The target is a bacterial CSD domain-containing protein: MPTGKIKWVSQQMGAGFIRSDEGKNVFFRLSAIRSSEMKTIRRGQCVSFDIVENLKSISPTAASVKTSDTMDD

The starting binder is an antibody Fv: VH: QVELVQSGAEVKKPGESLKISCKGSGYNFTAYILGWVRQAPGKGLEWMGIIYQLLSFIRYSPSFQGQVTISADKSISTAYLQWSSLKASDTAMYYCARELLFLGPDEEEYWGQGTLVTVSS VL: DIALTQPASVSGSPGQSITISCTGTSSDVDADFVFSWYQQHPGKAPKLMIYEDSERLSGVSNRFSGSKSGNTASLTISGLQAEDEADYYCSSVVYNIMIFVFGGGTKLTVL

Structure prediction before any mutation:
Amino acid sequence: MPTGKIKWVSQQMGAGFIRSDEGKNVFFRLSAIRSSEMKTIRRGQCVSFDIVENLKSISPTAASVKTSDTMDD
Amino acid sequence: QVELVQSGAEVKKPGESLKISCKGSGYNFTAYILGWVRQAPGKGLEWMGIIYQLLSFIRYSPSFQGQVTISADKSISTAYLQWSSLKASDTAMYYCARELLFLGPDEEEYWGQGTLVTVSS
Amino acid sequence: DIALTQPASVSGSPGQSITISCTGTSSDVDADFVFSWYQQHPGKAPKLMIYEDSERLSGVSNRFSGSKSGNTASLTISGLQAEDEADYYCSSVVYNIMIFVFGGGTKLTVL
Repeated sequence: MPTGKIKWVSQQMGAGFIRSDEGKNVFFRLSAIRSSEMKTIRRGQCVSFDIVENLKSISPTAASVKTSDTMDD
Repeated sequence: QVELVQSGAEVKKPGESLKISCKGSGYNFTAYILGWVRQAPGKGLEWMGIIYQLLSFIRYSPSFQGQVTISADKSISTAYLQWSSLKASDTAMYYCARELLFLGPDEEEYWGQGTLVTVSS
Repeated sequence: DIALTQPASVSGSPGQSITISCTGTSSDVDADFVFSWYQQHPGKAPKLMIYEDSERLSGVSNRFSGSKSGNTASLTISGLQAEDEADYYCSSVVYNIMIFVFGGGTKLTVL
């Protein structure tokens, strides 16, 4: 599962960007974050995510953005 | 390589309209935030606002809200700054700058050469 | 309501170190300022030196360093040289609301 850190997130835009551990920029909309994790997702937060490729953007898009500080097994 | 080319200097009178441009080349224009910066003669820098074409998002600094219009035409990779009625206090140098959302080893912030706007009676 | 406050001027002698401070204020107590520093010589466009509080752009001398404590950023220039004489602007973004601001600028004089 890809991982990275939140580079920035904006409530005003409804979107944000992750810098992946592989050095890629990954776009996400706030809808990709579970409502229970919305408050913890902020700049510098370590996250895991899925890649979705069907957007007309140049950057890959993330889905299911989750904090990586949780115990993931 | 990456380049931001602004329209030429303008000499205008109070009350006239004006639209100045910033054309980006050498990069994906819609993928980056582009900002407008004002510098009145002998004064400091002021962010006026930003545009992010990917999200159709425009955000003005509070002191410029309602004072100017920021827009873009992505088909020609060009951003605009527009006044409906110029004032003498609009006399300034205007820069466009590409703000970086993803600073890394290969990414830099780029500035246009500036557009001098002079508004005098 | 977001503002950045810098001293109007600072001075130093060649070889010394100087520090320019920049304090962010906001009516939003949860504002998360992310600071940049620009250098501007007379008649030229500003040049980005430091981004994301402390990250130096490629090609910027390691004599320039940035740091942040709370809502106050600092630019430190060590080994001061004549060509460092310029105006220095802090800038910040509050990403949550996407507001960008400049400080009022600090004129550095090298005596």

Numbering is sequential along each chain. Binder residues carry VH or VL, and unprefixed residues belong to the target. All structures and outcomes are predictions, with no experimental measurements behind them.

The site combines exposed aromatic residues on the target's strands (Trp8, Phe17, Phe27) with a loop carrying Gln11, Gln12 and Met13. In the starting design, which is the first reference, CDR-H2 covers Met13 and Phe27, CDR-H3 meets Trp8 and Phe17, and CDR-L3 follows the stretch from Trp8 to Met13. VL Glu52 forms salt bridges with Lys7 and Arg43.

## Trial 1: VH L55A + L101F

VH Leu55 in CDR-H2 rests on Met13 and Phe27, and VH Leu101 in CDR-H3 on Trp8. Against the reference, the variant ties on predicted affinity and is not kept. The alanine still reaches both partners, while the phenylalanine finds no lasting contact. New packing between VH Pro105 and Arg19 may offset that loss.

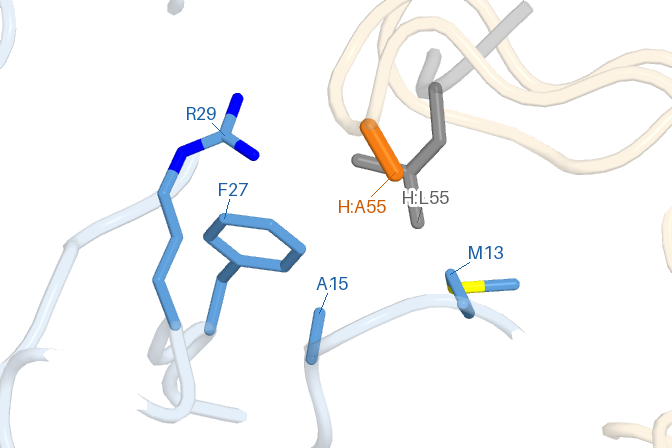
VH L55A near Met13 and Phe27, with the old side chain gray, the new one orange and target residues blue. Throughout, dashed lines are the polar contacts of just the one model drawn; the text goes by what most predictions agree on, which may be fewer bonds.

## Trial 2: VH I33Y

VH Ile33 in CDR-H1 only grazes Met13. If this substitution goes ahead, the reference is expected to remain the better binder. The tyrosine packs against Trp8 and Met13, but VH Leu101 leaves Trp8 and VL Asn96 loses a backbone hydrogen bond with Gln11. The larger ring probably gains contact at its neighbours' expense.

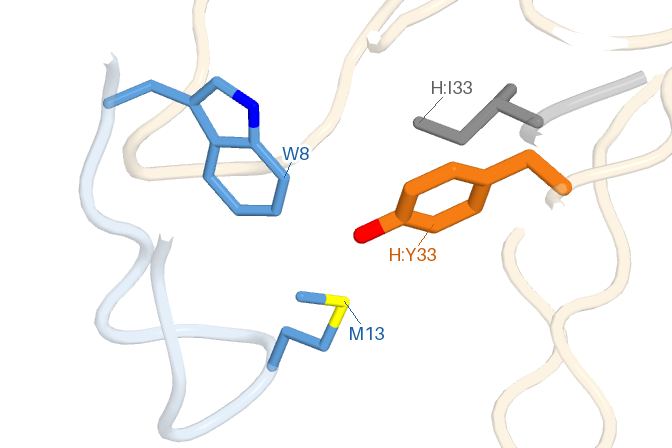
VH I33Y with Trp8 and Met13.

## Trial 3: VH R59Y + L103I

VH Arg59 in CDR-H2 brushes Gln12, and VH Leu103 in CDR-H3 brushes Lys7 and Arg19. The variant's modelled interface is likely worse than the reference's. The tyrosine hydrogen-bonds to Gln12 and packs against it and Met13, while the isoleucine backbone bonds to Lys7. However, the pose shifts, and the loss of contacts at Trp8, Ser10 and Met13 may outweigh these gains.

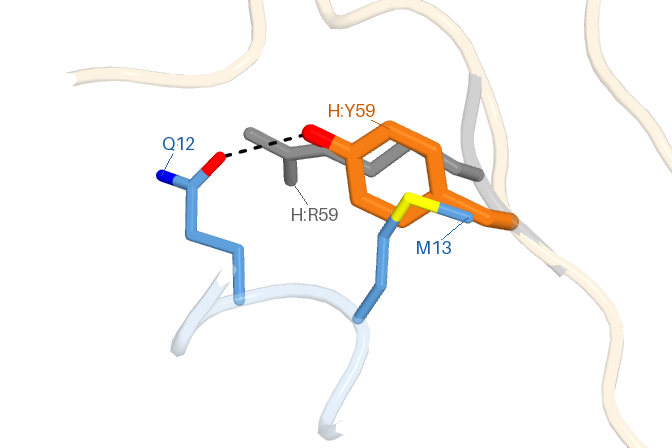
VH R59Y with Gln12 and Met13, the old binder overlaid on the new pose.

## Trial 4: VL N96H

VL Asn96 in CDR-L3 hydrogen-bonds to Ser10, Gln11 and Gln12, largely through its backbone. The prediction flags this substitution as possibly neutral for affinity, and the reference stays. Histidine keeps only light contact with that stretch. A new backbone bond from VH Leu103 to Lys7 may compensate, though the contacts do not fully explain the tie.

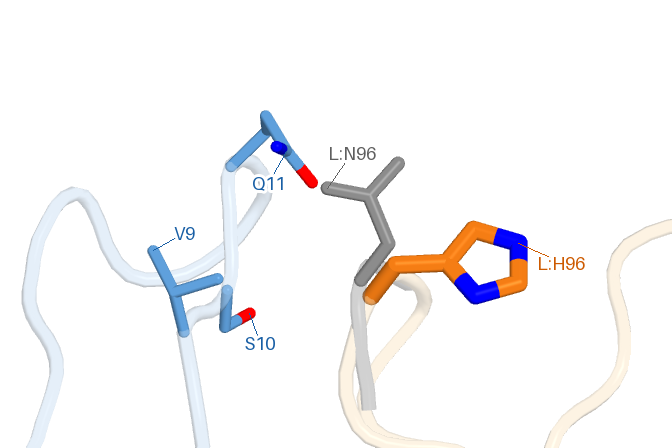
VL N96H with Val9, Ser10 and Gln11.

## Trial 5: VH L54Y + G104D

VH Leu54 in CDR-H2 has no stable target contact, and VH Gly104 in CDR-H3 just reaches Arg19. The variant is predicted to bind more strongly and becomes the reference. The tyrosine lies against Phe27, the aspartate skims Gly23, Lys24 and Asn25, and VH Arg59 settles against Gln12. Aromatic packing is a plausible source of the gain, although this trial alone cannot separate the substitutions.

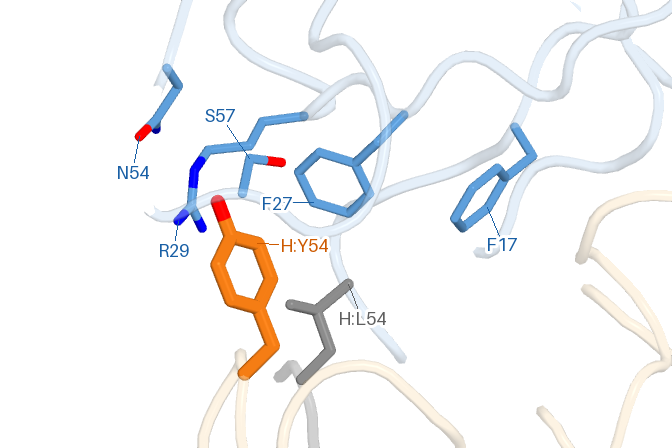
VH L54Y with Phe27, Arg29 and Ser57.

## Trial 6: VH L103P

The backbone of VH Leu103 now hydrogen-bonds to Lys7 and Asn25. Against the reference, the variant loses on predicted affinity. Both bonds disappear, and CDR-L3 gives up contacts with Gln11 and Trp8. Proline lacks an amide hydrogen and restricts backbone geometry, which probably suits it poorly to a segment that binds through its main chain.

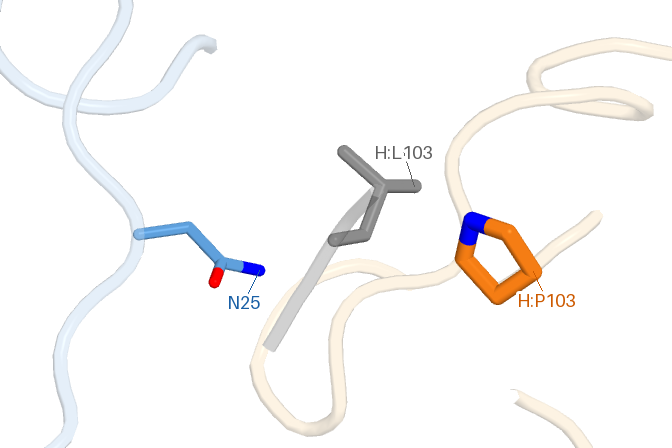
VH L103P beside Asn25.

## Trial 7: VH D104G

VH Asp104 sits loosely against Gly23, Lys24 and Asn25. If glycine returns, the reference is expected to be outperformed, so this variant takes its place. The glycine has no persistent contact, so the gain may come from backbone freedom or the removal of an unpaired charge. VH L54Y is now the only difference from the start, which isolates it as favorable.

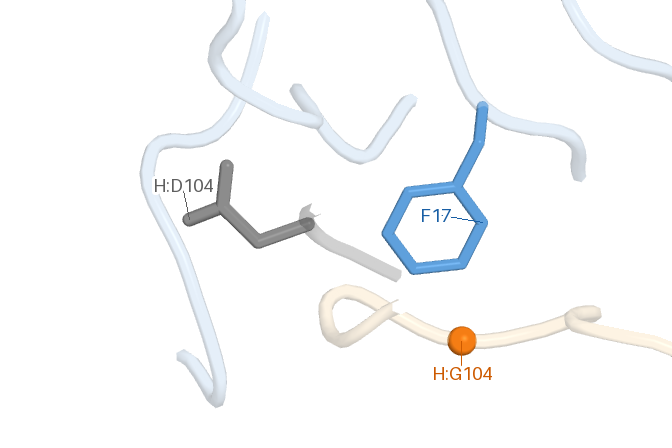
VH D104G near Phe17, the old binder overlaid on the new pose.

## Trial 8: VL Y95N

VL Tyr95 in CDR-L3 packs against Trp8 and Arg43, and its backbone bonds to Ser10. The variant's modelled interface is likely far worse than the reference's. Asparagine still meets Trp8, but the Ser10 bond goes, as do the backbone bonds from VL Asn96 to Gln11 and Gln12. The ring probably braces CDR-L3 against the target loop, and a new salt bridge from VL Asp32 to Arg43 does not make up for it.

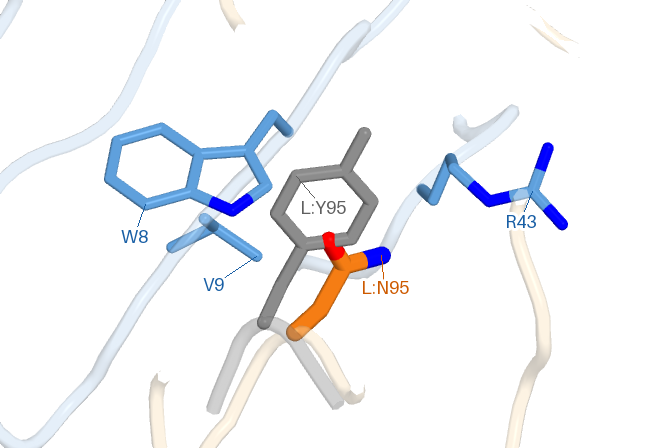
VL Y95N with Trp8, Val9 and Arg43.

## Trial 9: VH G104W + VL M98W

VH Gly104 has no regular partner, whereas VL Met98 in CDR-L3 fits against Trp8, Ser10 and Met13. The prediction flags a possible large affinity loss. VH Trp104 reaches Lys7 and Asn25, and VL Trp98 keeps Trp8 and Met13 but leaves Ser10. VL Tyr95 and VL Asn96 also lose their bonds to Ser10. Added bulk may pry CDR-L3 away, though either tryptophan could be responsible.

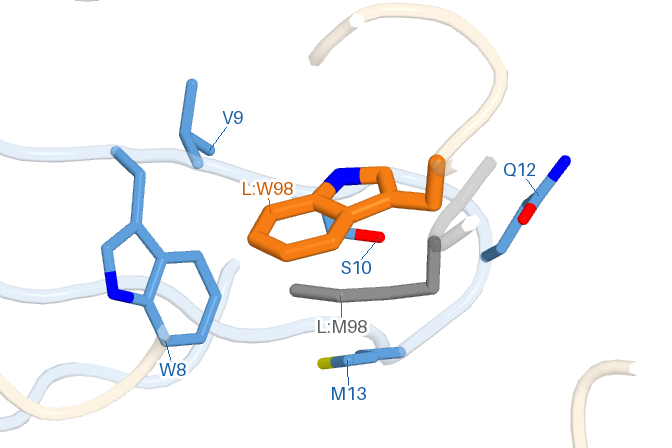
VL M98W with Trp8, Ser10 and Met13.

## Trial 10: VH F102A + VL Y95F

VH Phe102 in CDR-H3 only skims Lys7 and Trp8, while VL Tyr95 engages Trp8, Ser10 and Arg43. The variant is predicted to show stronger binding and becomes the reference. The alanine backbone bonds to Lys7, and VL Phe95 leaves Arg43 but retains the Trp8 packing and Ser10 bond. VH Ile33 now meets Trp8, and VL Ile97 meets Gln12. Removing an underused ring may let CDR-H3 settle closer, but neither substitution can be credited alone.

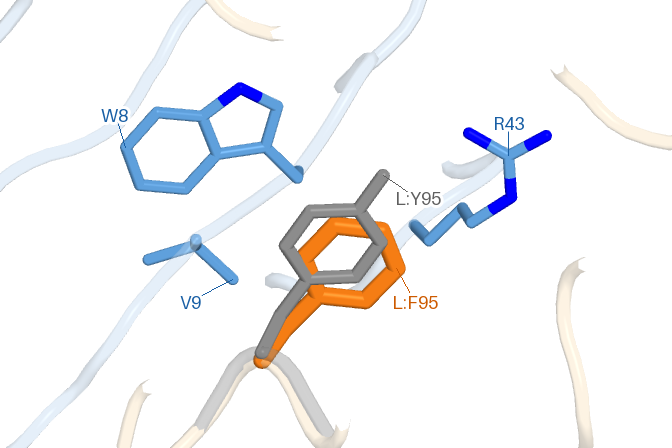
VL Y95F with Trp8, Val9 and Arg43.

## Trial 11: VH I33L + VL V34E

VH Ile33 rests on Trp8, and VL Val34 in CDR-L1 on Arg43. Against the reference, the variant loses heavily on predicted affinity. The glutamate forms salt bridges with Lys7 and Arg43, but the new leucine leaves Trp8, and VH Leu103 loses both its packing and its backbone bond there. Exposed charge pairs may be poor compensation for this rearrangement around Trp8, whichever substitution causes it.

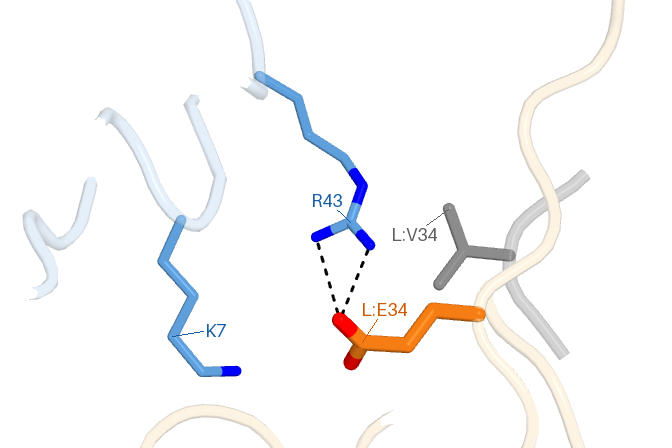
VL V34E with Lys7 and Arg43.

## Trial 12: VH A31M + P105T

VH Ala31 in CDR-H1 contacts Ile58, and VH Pro105 in CDR-H3 lies on Phe17. If the pair goes ahead, the reference is expected to remain the better binder. Methionine keeps Ile58, but VH Tyr54 loses Ser57 and Ile58, and threonine only brushes Phe17. Crowding near Ile58 and loss of the proline ring against an aromatic face could both contribute.

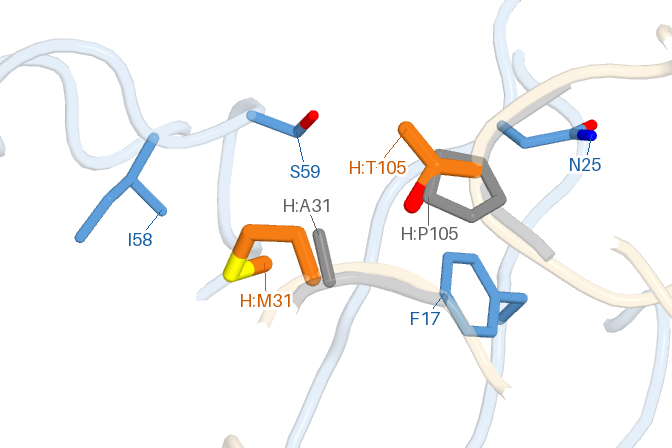
VH A31M + P105T with Phe17, Asn25 and Ile58.

## Trial 13: VH G104Q + D106E

In CDR-H3, the VH Gly104 backbone now bonds to Asn25, which VH Asp106 touches lightly. The variant's modelled interface is likely equal to that of the reference, which stays. Glutamine packs against Asn25 and bonds to its backbone, and glutamate forms a salt bridge with Lys24. At Trp8, VH Leu101 takes over from VH Ile33 and VH Leu103, so gains and losses appear to balance.

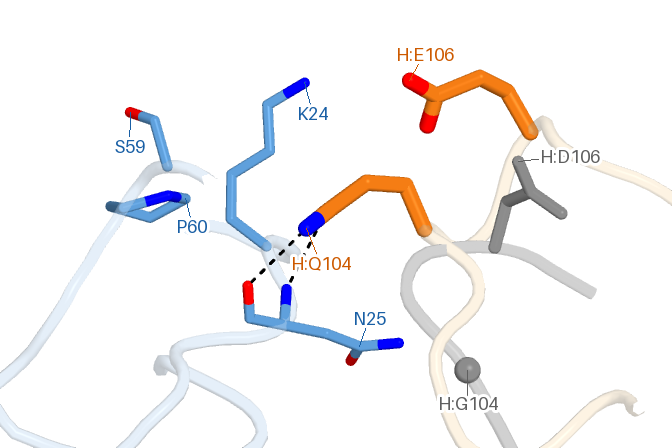
VH G104Q + D106E with Lys24 and Asn25, the old binder overlaid on the new pose.

## Trial 14: VH D106N + VL I97T

VH Asp106 grazes Asn25, and VL Ile97 in CDR-L3 leans on Gln12. The variant is predicted to bind on par with the reference and is not carried forward. Both new residues keep the same contacts, suggesting that neither the aspartate's charge nor the isoleucine's full hydrophobic bulk matters much.

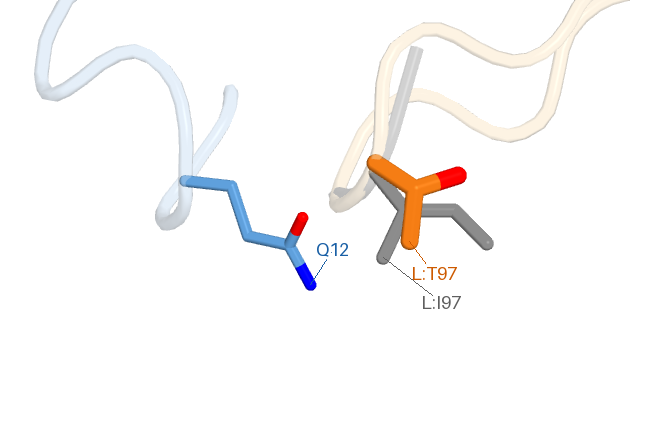
VL I97T beside Gln12.

## Trial 15: VH Y54G + L103R

VH Tyr54 covers Phe27, Ser57 and Ile58, and VH Leu103 holds Trp8 through packing and a backbone bond. The prediction flags a possible large drop in affinity. Glycine gives up the tyrosine's packing, and arginine leaves Trp8 for backbone bonds to Lys7 and Asn25. VH Ile33 also loses Trp8, and VH Pro105 loses Phe17. Disturbing several aromatic contacts together probably explains the size of the drop.

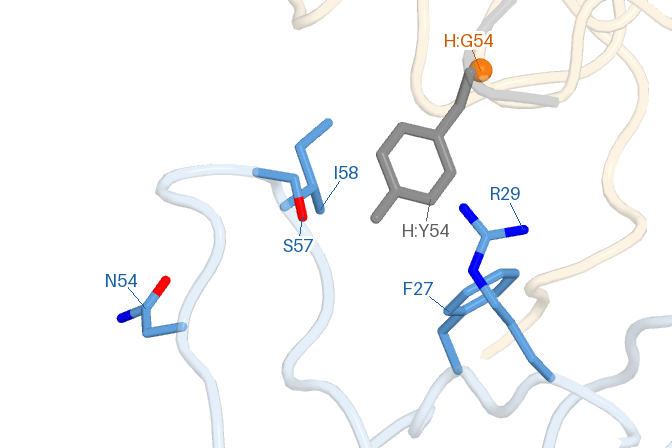
VH Y54G with Phe27, Ser57 and Ile58.

## Trial 16: VH G104Y + VL N96H

VH Gly104 bonds to Asn25, and VL Asn96 to Ser10, Gln11 and Gln12. Against the reference, the variant loses on predicted affinity. Histidine keeps the bonds with Gln11 and Gln12 only. The tyrosine drops Asn25 and replaces VH Pro105 on Phe17, while VH Glu107 loses its salt bridge with Lys7. Since VL N96H alone ties in trial 4, the tyrosine is the likelier cause, although the background differs.

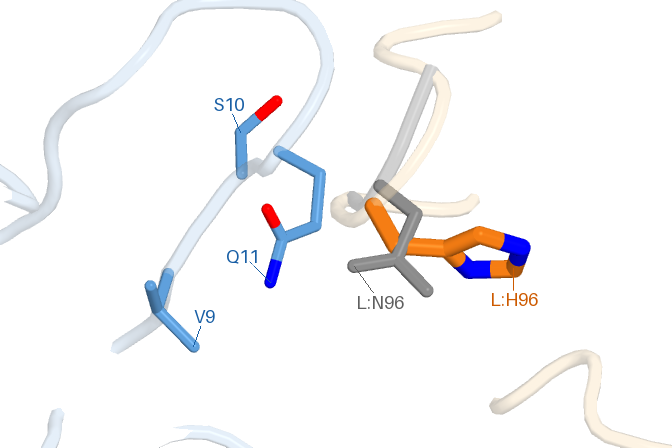
VL N96H with Val9, Ser10 and Gln11.

## Trial 17: VH F57M + VL F95E

VH Phe57 in CDR-H2 sits against Met13, and VL Phe95 packs against Trp8 while bonding to Ser10. The variant's modelled interface is likely far worse than the reference's. The complex cannot be placed reliably, so its contacts offer no explanation. A carboxylate replacing a ring beside Trp8 is a plausible cause, in keeping with trial 8, but VH F57M may contribute.

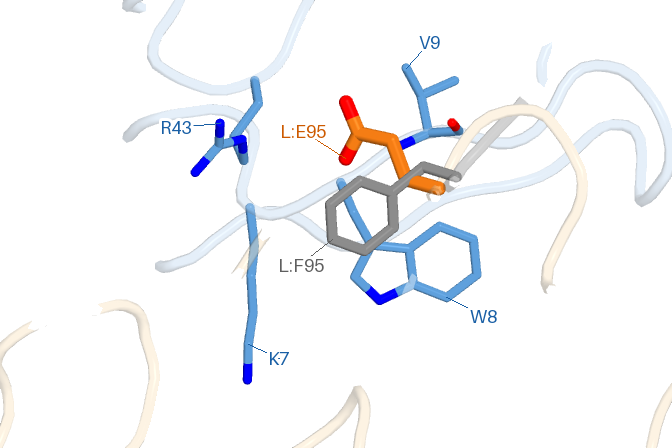
VL F95E with Lys7, Trp8 and Arg43.

## The best design

The trial 10 variant is the best overall. It carries VH L54Y + VH F102A + VL Y95F and is predicted to bind far better than the start, with a confidently modelled interface.

Its sequence is: VH: QVELVQSGAEVKKPGESLKISCKGSGYNFTAYILGWVRQAPGKGLEWMGIIYQYLSFIRYSPSFQGQVTISADKSISTAYLQWSSLKASDTAMYYCARELLALGPDEEEYWGQGTLVTVSS VL: DIALTQPASVSGSPGQSITISCTGTSSDVDADFVFSWYQQHPGKAPKLMIYEDSERLSGVSNRFSGSKSGNTASLTISGLQAEDEADYYCSSVVFNIMIFVFGGGTKLTVL

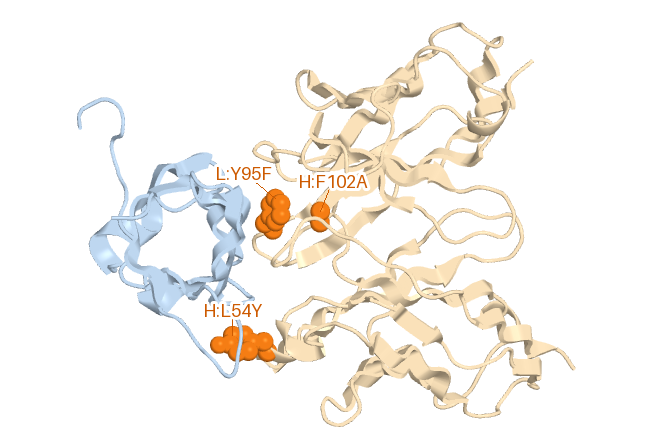
The final complex, with the target pale blue, the binder pale orange and side chains that differ from the start as orange spheres.

## What the target wants

The predictions favor hydrophobic cover on two patches. Trp8 is surrounded by VH Ile33, VH Leu103, VL Met98 and an aromatic ring at VL 95, where the hydroxyl appears dispensable. Met13, Phe27 and Ile58 are shared among VH Tyr52, VH Tyr54, VH Leu55 and VH Phe57, with tyrosine preferred to leucine at VH 54.

They also favor loops that lie close enough for backbone hydrogen bonds: VL 95 and 96 along Ser10 to Gln12, and VH 102 to 104 along Lys7, Trp8 and Asn25. Alanine, leucine and glycine suit that CDR-H3 stretch, followed by VH Pro105 on Phe17. Acidic VL Glu52 and VH Glu107 pair with Lys7, and the latter also with Arg19. VH 106 and VL 97 appear tolerant of modest changes.

The predictions argue against proline at VH 103, tyrosine at VH 33, aspartate at VH 104 and polar replacements for the ring at VL 95. Large aromatics at VH 104 or VL 98 also look unfavorable, though that evidence comes from paired substitutions. Extra salt bridges accompany no predicted gain, so they are a poor trade for packing on Trp8 or for the backbone bonds around it.